# Fitting a nanobody to an acidic face of Txp40

How does a binder grip a surface where negative charges sit among greasy side chains? That is the problem at this site on Txp40, an insecticidal toxin from Xenorhabdus. Its aspartates and glutamates need polar partners when they give up water, while its valines and aromatic rings need close packing.

The target sequence: MVWVVDDERAEWAQIPRAAENKYDEWVRIIVENNRSPSDAARDIGDSNFKMLSGATELYTIRLSQRHRVLFTIDSVNEIVRVLQVGGHT

The starting nanobody: EVQLVESGGGLVQAGGSLRLSCAASGFYFRFSNMGWYRQAPGKQRVVVASITYHGSTNYANSVKGRFTISRDNAKNTVYLQMNSLKPEDTAVYYCARLLHGPSDIPSSWGQGTQVTVSS

Backbone model:
Amino acid sequence: MVWVVDDERAEWAQIPRAAENKYDEWVRIIVENNRSPSDAARDIGDSNFKMLSGATELYTIRLSQRHRVLFTIDSVNEIVRVLQVGGHT
Amino acid sequence: EVQLVESGGGLVQAGGSLRLSCAASGFYFRFSNMGWYRQAPGKQRVVVASITYHGSTNYANSVKGRFTISRDNAKNTVYLQMNSLKPEDTAVYYCARLLHGPSDIPSSWGQGTQVTVSS
Repeated sequence: MVWVVDDERAEWAQIPRAAENKYDEWVRIIVENNRSPSDAARDIGDSNFKMLSGATELYTIRLSQRHRVLFTIDSVNEIVRVLQVGGHT
Repeated sequence: EVQLVESGGGLVQAGGSLRLSCAASGFYFRFSNMGWYRQAPGKQRVVVASITYHGSTNYANSVKGRFTISRDNAKNTVYLQMNSLKPEDTAVYYCARLLHGPSDIPSSWGQGTQVTVSS
């Protein structure tokens, strides 16, 4: 099995290019280097990977001070399902 | 409500050319990988070409040098330029949206457009 990222139905906010580039880097590390979403977040640094309180399997990483990615992880099938790109806290 | 609408198919003589278009809506096209697949009668649907959101392309060996995939993010459209067509290229051609991954994993399909190459 290899990791895939499914952002087909993600809601997109407007985000600055630096945040877009960080999302791009995170996705590329996951799929090109076959890294879990948490390992990829560690690889790019300063992304604050965490599970949201009170939500099973709902996770975030930060793209900037104002923008995050909201996603779920299917570890069995190795699928990252992106729900929102660019949301605020 | 992802929609992929193919056009540009038809009947063409061997050695001829066609340009297929796929108009996309209902998703963030700029950050999507896209592909063209084809299905000949009685055969499985197989990848012909793919293009990443960065613009990197990949082709089936049978079409390398003859087919070119491209995208226009301003028009939310992906294209397949097919040159030097052969009767073996006869198939229904499908546009697909692909998941981000090392293999071409389709997540959405268009309705298909018929390409028929006569000898």

Every structure and binding effect here is inferred by computation, not measured. Residues are numbered sequentially along each chain, without an antibody scheme, and CDR1 to CDR3 are the binder's recognition loops. In each round, a script mutates the working design, meaning the best so far, and the variant is compared with it.

## CDR1 and its neighbouring loops

Round 1. What are R30S and H100R likely to do to binding?

Result: Likely diminish it. The binder's Arg30 forms a salt bridge with target Glu20. Its His100 pairs backbone to backbone with target Val5, rests against Val5 and Val27, and hydrogen-bonds to Asp7. The variant cannot be placed reliably, leaving each mutation's share unknown, and the starting design stays.

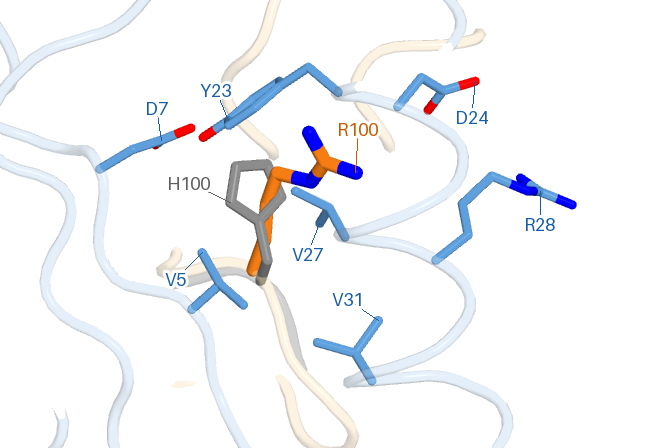
H100R overlaid on the earlier pose near target Val5, Asp7 and Val27, with the old side chain gray, the new one orange and target residues blue. Dashes in these pictures mark polar contacts in a single prediction; only those that persist from model to model count as bonds in the text.

Round 2. Do R30Y and H100M push affinity up or down?

Result: Down, the prediction says, so both are dropped. Tyrosine cannot supply a positive charge to target Glu20, and methionine lacks histidine's ring nitrogens for bonding to target Asp7. Either loss could matter, but no dependable complex emerges to show the new contacts.

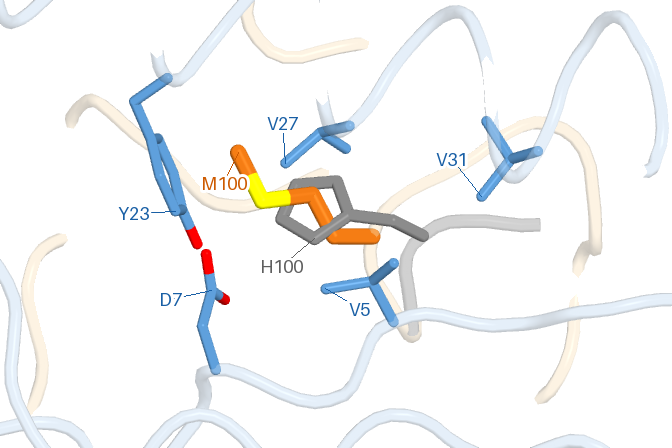
H100M overlaid on the earlier pose, near target Val5, Asp7 and Val27.

Round 3. Does Y28F compromise binding?

Result: Yes, predicted binding suffers, and tyrosine stays. The binder's Tyr28, in CDR1, lies against target Trp12. Phenylalanine keeps the ring and removes only the hydroxyl, yet the variant's placement becomes uncertain. This suggests that the hydroxyl contributes something beyond ring packing.

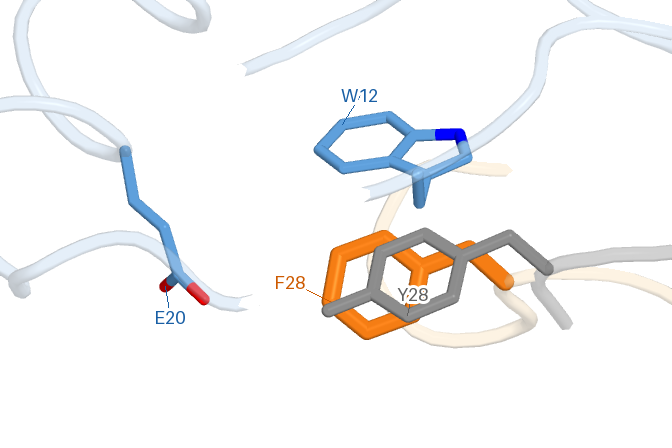
Y28F beside target Trp12 and Glu20.

Round 4. Do Y28S and H54R weaken or strengthen binding?

Result: They weaken it in the model, and neither is kept. Serine removes the ring that meets target Trp12. In CDR2, the binder's His54 hydrogen-bonds to target Asp24 and touches target Arg28, which might repel an incoming arginine. The pair yields no trustworthy structure, and its effects cannot be separated.

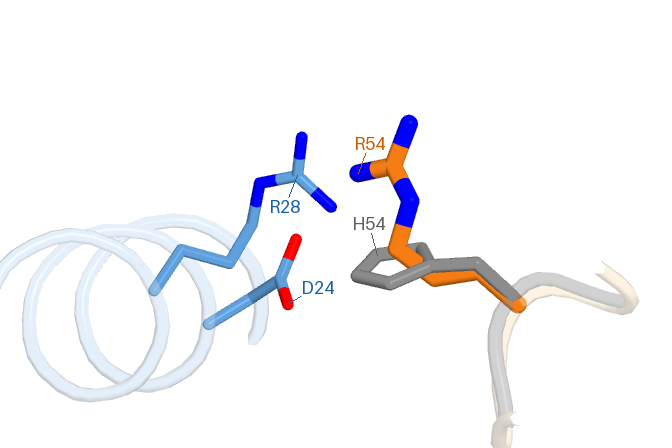
H54R overlaid on the earlier pose, near target Asp24 and Arg28.

Round 5. Does Y28R give the target a stronger partner than the working design?

Result: No, one predicted to be weaker, so it is set aside. Arginine can stack on tryptophan or pair with an acid, but this variant finds no convincing position. Positive charge apparently does not replace tyrosine's fit against target Trp12.

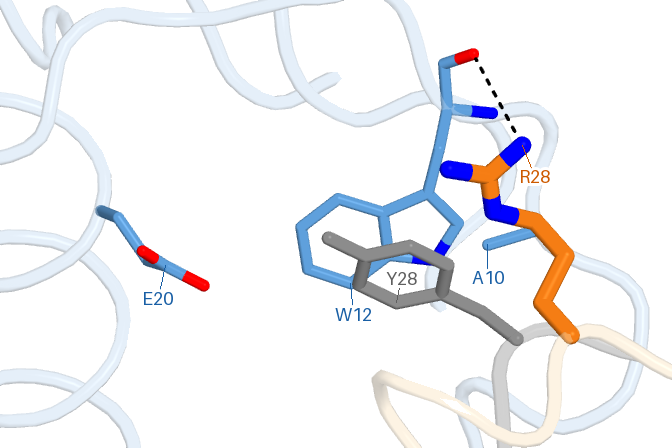
Y28R beside target Ala10, Trp12 and Glu20.

## The target loop from Asp7 to Trp12

Round 6. What is R97Y likely to do to binding?

Result: Likely diminish it, so arginine remains. The binder's Arg97, in CDR3, forms salt bridges with target Asp7 and Glu8, hydrogen-bonds to their backbone and lies along Glu8. The tyrosine variant has no clear binding mode, plausibly because a neutral ring cannot sustain that charged network.

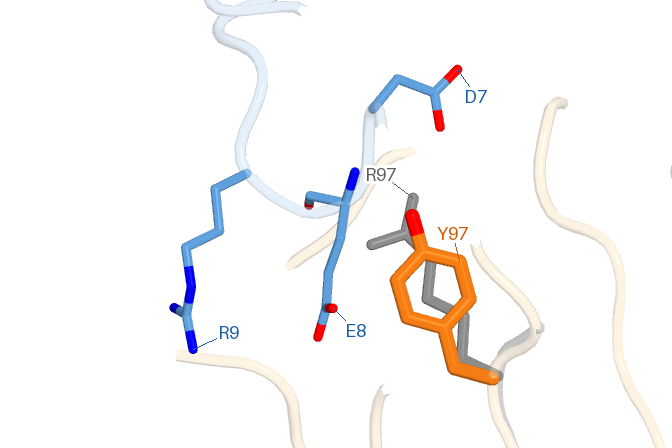
R97Y overlaid on the earlier pose, near target Asp7, Glu8 and Arg9.

Round 7. Does L99Q move affinity up or down?

Result: Down, as computed, and it is discarded. The binder's Leu99 sits against Val4 and Asp6 on a target strand. Glutamine's contacts cannot be established, but its polar amide is probably a poorer neighbour for valine than a branched hydrocarbon is.

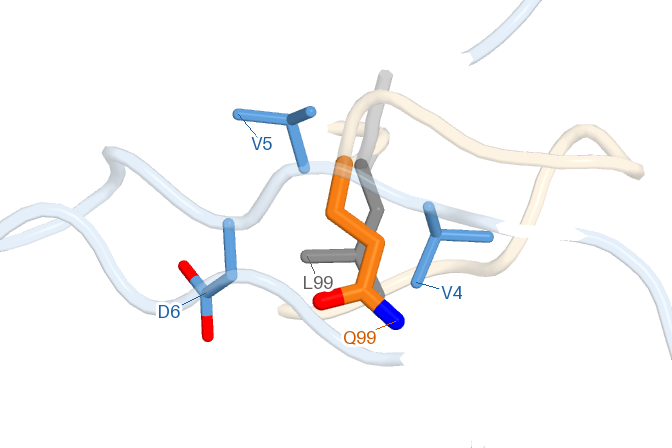
L99Q overlaid on the earlier pose, near target Val4, Val5 and Asp6.

Round 8. Is binding compromised by S107K?

Result: Yes, in the prediction, so serine is retained. The binder's Ser107 hydrogen-bonds to target Glu8. Lysine offers that acid an opposite charge, yet leaves the complex poorly defined. A long side chain may not fit where a short hydroxyl group does.

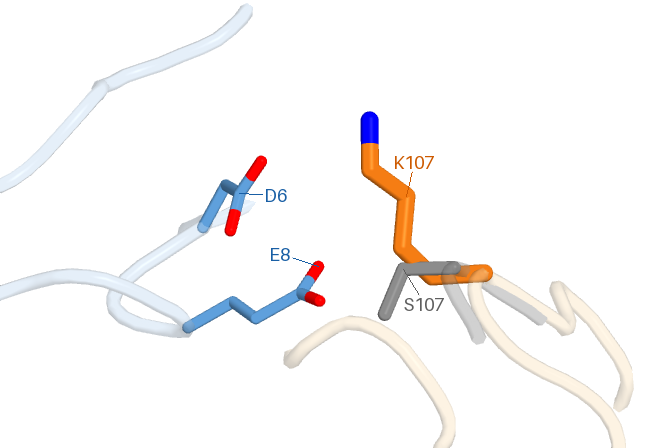
S107K beside target Asp6 and Glu8.

Round 9. Does Y28T weaken or strengthen binding?

Result: It weakens modelled binding and is not adopted. Threonine has a hydroxyl but no broad ring to lay against target Trp12, and the variant has no reliable placement. Taken with Y28F, this suggests the position needs ring and hydroxyl together.

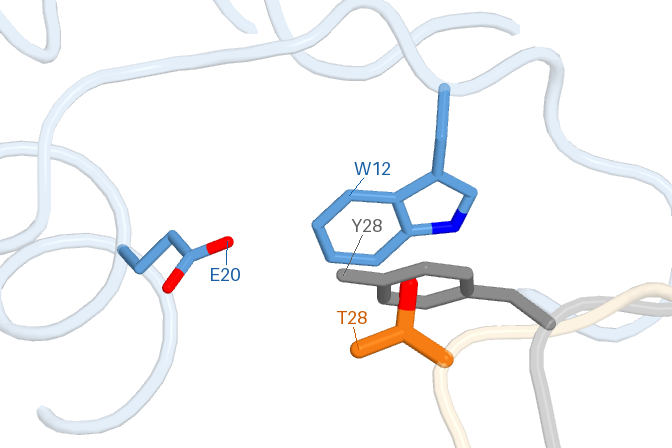
Y28T beside target Trp12 and Glu20.

## Along the target helix

Round 10. Do Y53N and L99R make a stronger partner than the working design?

Result: No, a weaker one by prediction, so the starting design still stands. The binder's Tyr53 both touches and hydrogen-bonds to target Asp24, which the shorter asparagine may not reach. Arginine at 99 brings charge toward target Val4. Without a credible complex, either explanation remains possible.

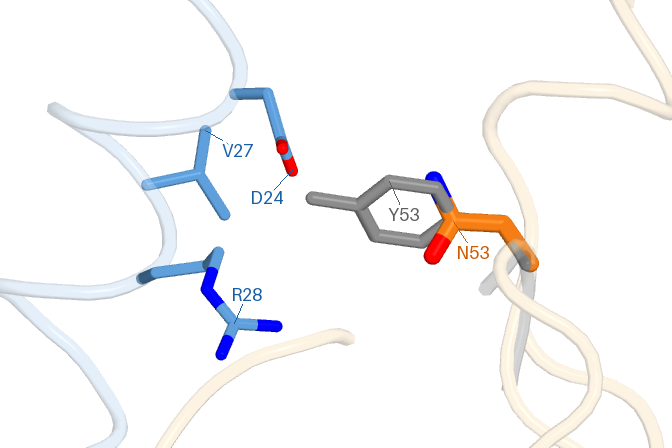
Y53N overlaid on the earlier pose, near target Asp24, Val27 and Arg28.

Round 11. What is H54Y likely to do to binding?

Result: Likely enhance it, and this becomes the working design. The binder's Tyr54 keeps histidine's contact with target Arg28 but hydrogen-bonds to Glu32 instead of Asp24. Its greater length seems to bring a partner farther along the helix within reach. The gain comes even though binder Arg97 loses its salt bridge with target Asp7.

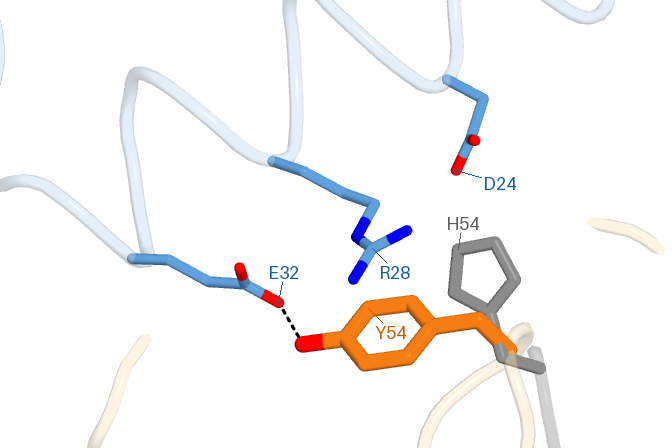
H54Y beside target Asp24, Arg28 and Glu32.

Round 12. Do F31W and D104P push affinity up or down?

Result: Up, by a large predicted margin, and both carry forward. The binder's Trp31 meets the same target residues as Phe31: Trp12, Glu20, Tyr23 and Asp24. Its larger ring may fill that space better. Position 104 has no lasting target contact before or after, though proline could stiffen CDR3, so neither mutation can claim the gain alone. Meanwhile, binder Leu99 gains contact with target Glu8, and hydrogen bonds from binder Tyr28 to target Glu20 and binder Ser108 to target Glu8 disappear.

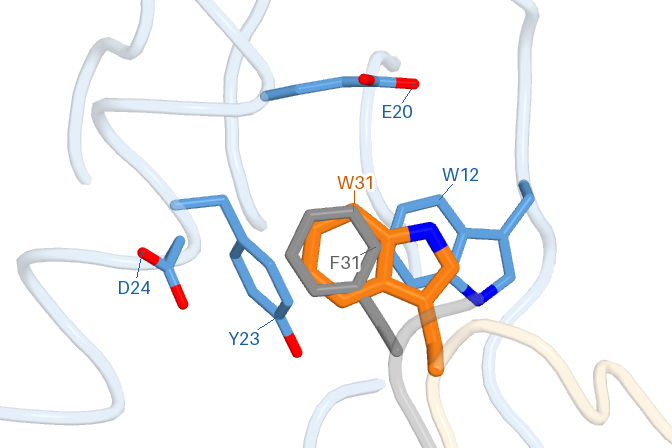
F31W among target Trp12, Glu20, Tyr23 and Asp24.

## CDR3 and CDR1 across strand, loop and helix

Round 13. Do L99I and P102G compromise binding?

Result: No, they are predicted to strengthen it, and both join the working design. The binder's Leu99 touches target Val4, Asp6 and Glu8, whereas Ile99 keeps only Asp6. Binder Pro102 rests on target Val2, while Gly102 just grazes target Val31. These sparser contacts do not explain the improvement, and the credit belongs to the pair.

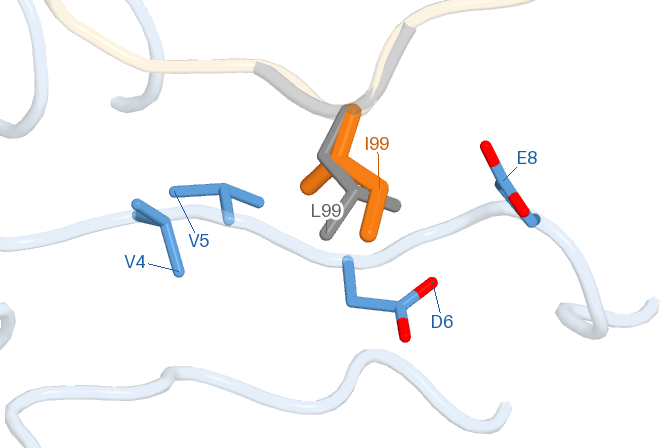
L99I beside target Val4, Asp6 and Glu8.

Round 14. Do Y28W and S107H weaken or strengthen binding?

Result: They greatly weaken predicted binding and are dropped. Both add bulk, one where binder Tyr28 meets target Trp12 and the other where binder Ser107 bonds to target Glu8, and both remove a hydroxyl. Crowding or lost polar contacts could be responsible, but the structure is too uncertain to say.

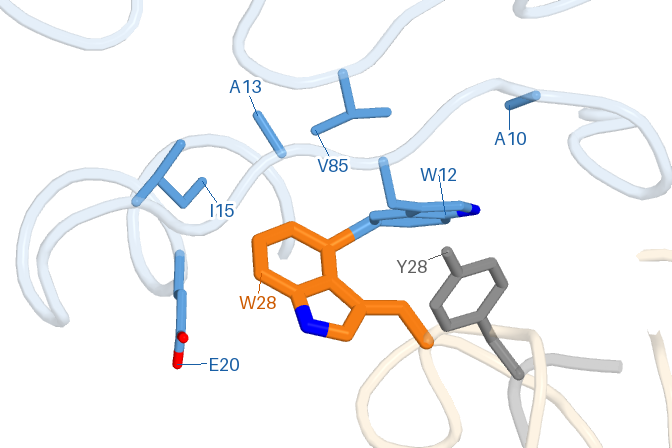
Y28W near target Trp12, Ile15 and Glu20.

Round 15. Does W31N give the target a stronger partner than the working design?

Result: No, a far weaker one in the model, so tryptophan stays. The binder's Asn31 still touches target Trp12 and hydrogen-bonds to Asp24, but the packing against Glu20, Tyr23 and Asp24 is gone. Binder Tyr28 now touches and bonds to target Glu20, binder Tyr53 trades a hydrogen bond to target Asp24 for one to the backbone of target Arg28, and binder Ile105 leaves target Val4. The new hydrogen bonds apparently cannot make up for a broad aromatic surface.

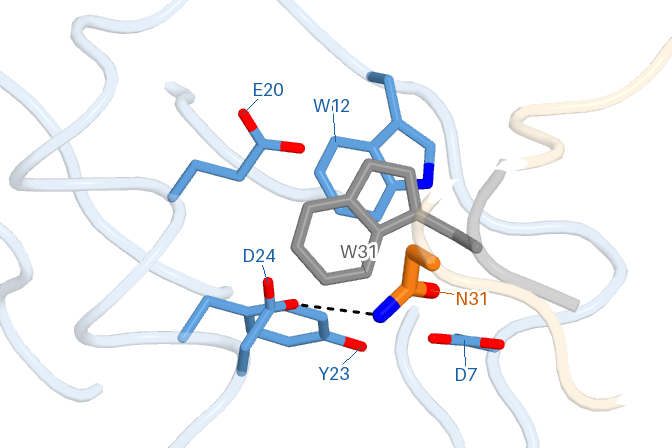
W31N among target Trp12, Glu20, Tyr23 and Asp24.

Round 16. What is S107Y likely to do to binding?

Result: Likely diminish it sharply, so it is rejected. Serine hydrogen-bonds to target Glu8, whereas tyrosine holds its hydroxyl much farther out and gives no settled complex. Lysine, histidine and tyrosine are all larger than serine, which points to limited room here.

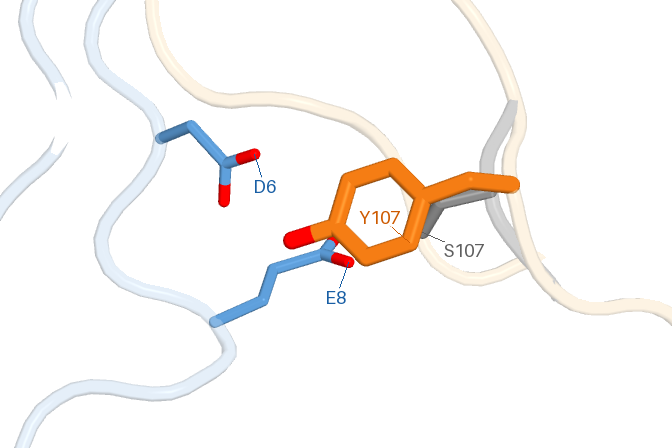
S107Y overlaid on the earlier pose, near target Asp6 and Glu8.

Round 17. Do R30Y and H100W send affinity up or down?

Result: Far down, by prediction, and neither is kept. Tyrosine removes the charge paired with target Glu20. Tryptophan adds bulk where binder His100 nestles against target Val5, Asp7 and Val27, bonding to Asp7 and the Val5 backbone. The new contacts are unresolved, and since these positions change together, as in rounds 1 and 2, their roles stay entangled.

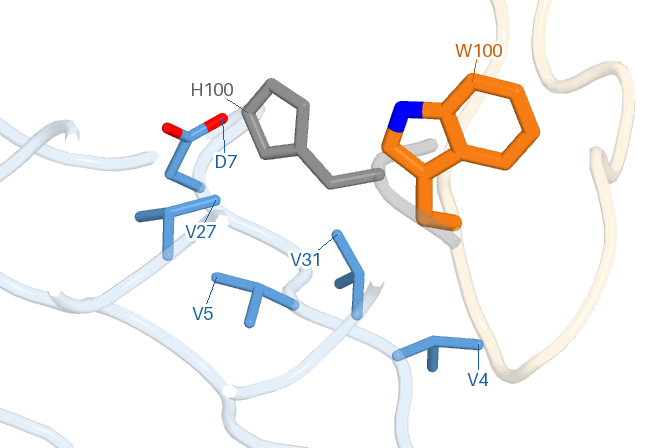
H100W overlaid on the earlier pose, near target Val5, Asp7 and Val27.

Round 18. Does N33D compromise binding?

Result: No, it strengthens computed binding and enters the working design. Neither asparagine nor aspartate at this CDR1 position touches the target consistently, although binder Ile99 gains contact with target Val4. An indirect effect on loop shape is possible, but the contacts do not reveal a mechanism.

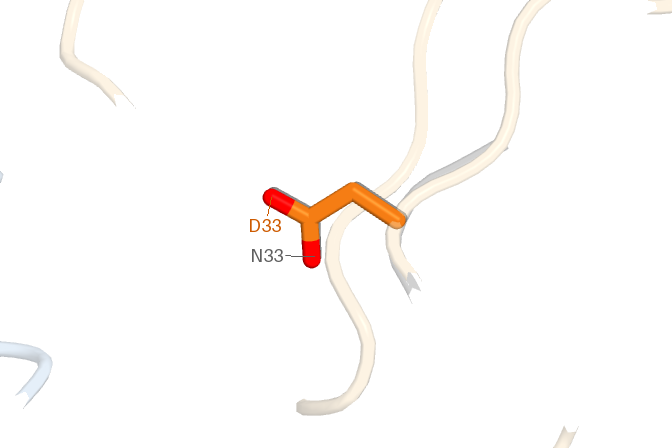
N33D, with no target residue near enough to draw.

Round 19. Does I99P weaken or strengthen binding?

Result: It weakens predicted binding, so isoleucine stays. The binder's Pro99 keeps the contacts with target Val4 and Asp6 and adds Glu8, but binder Arg30 loses its salt bridge with target Glu20. Proline's constrained backbone may shift how the nanobody sits, at a cost that outweighs the added contact.

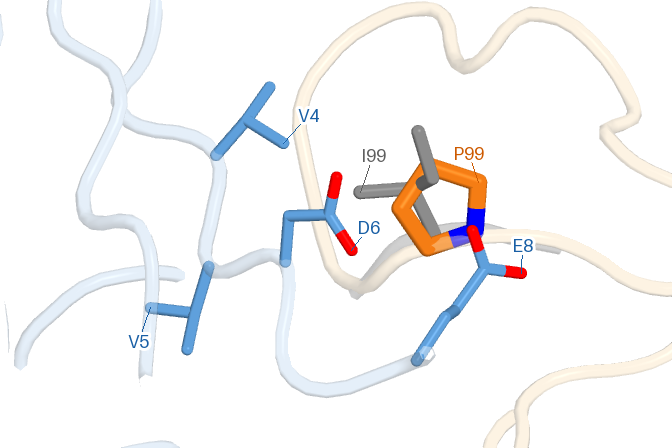
I99P beside target Val4, Asp6 and Glu8.

## The whole interface

The best design comes from round 18 and carries F31W, N33D, H54Y, L99I, P102G and D104P. It is predicted to bind far better than the start, and its interface is modelled with confidence.

Its sequence: EVQLVESGGGLVQAGGSLRLSCAASGFYFRWSDMGWYRQAPGKQRVVVASITYYGSTNYANSVKGRFTISRDNAKNTVYLQMNSLKPEDTAVYYCARLIHGGSPIPSSWGQGTQVTVSS

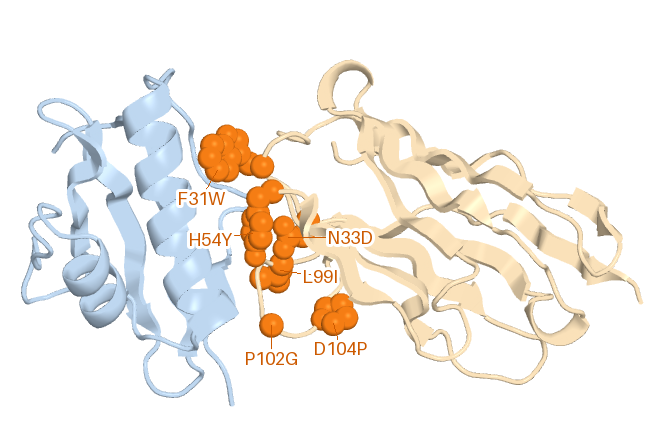
The final complex, with the target pale blue, the binder pale orange and side chains that differ from the start as orange spheres.

So what does Txp40 want from a binder? Along its helix, the predictions favor aromatic side chains. Binder Trp31 spans target Trp12, Glu20, Tyr23 and Asp24, and a small polar replacement is very costly. Binder Tyr53 and Tyr54 combine packing with hydrogen bonds to target Asp24 and Glu32, respectively. Nearby, binder Tyr28 lies against target Trp12 and seems to need both ring and hydroxyl.

For the acids, the favored design pairs binder Arg30 with target Glu20, and binder Arg97 and the small Ser107 with target Glu8. Along the strand, it uses a branched hydrocarbon at binder position 99, with His100 bonding to target Val5 and Asp7. Binder Asp33 appears to help indirectly, while support for Gly102 and Pro104, like that for Arg30 and His100, comes only from paired mutations.

The predictions argue against bulk at binder position 107, polar residues or proline at 99, and giving up the arginine at 97 or the rings at 28 and 31. Nor do they reward adding positive charge simply because the site is acidic: every variant that introduces arginine or lysine is predicted to bind worse.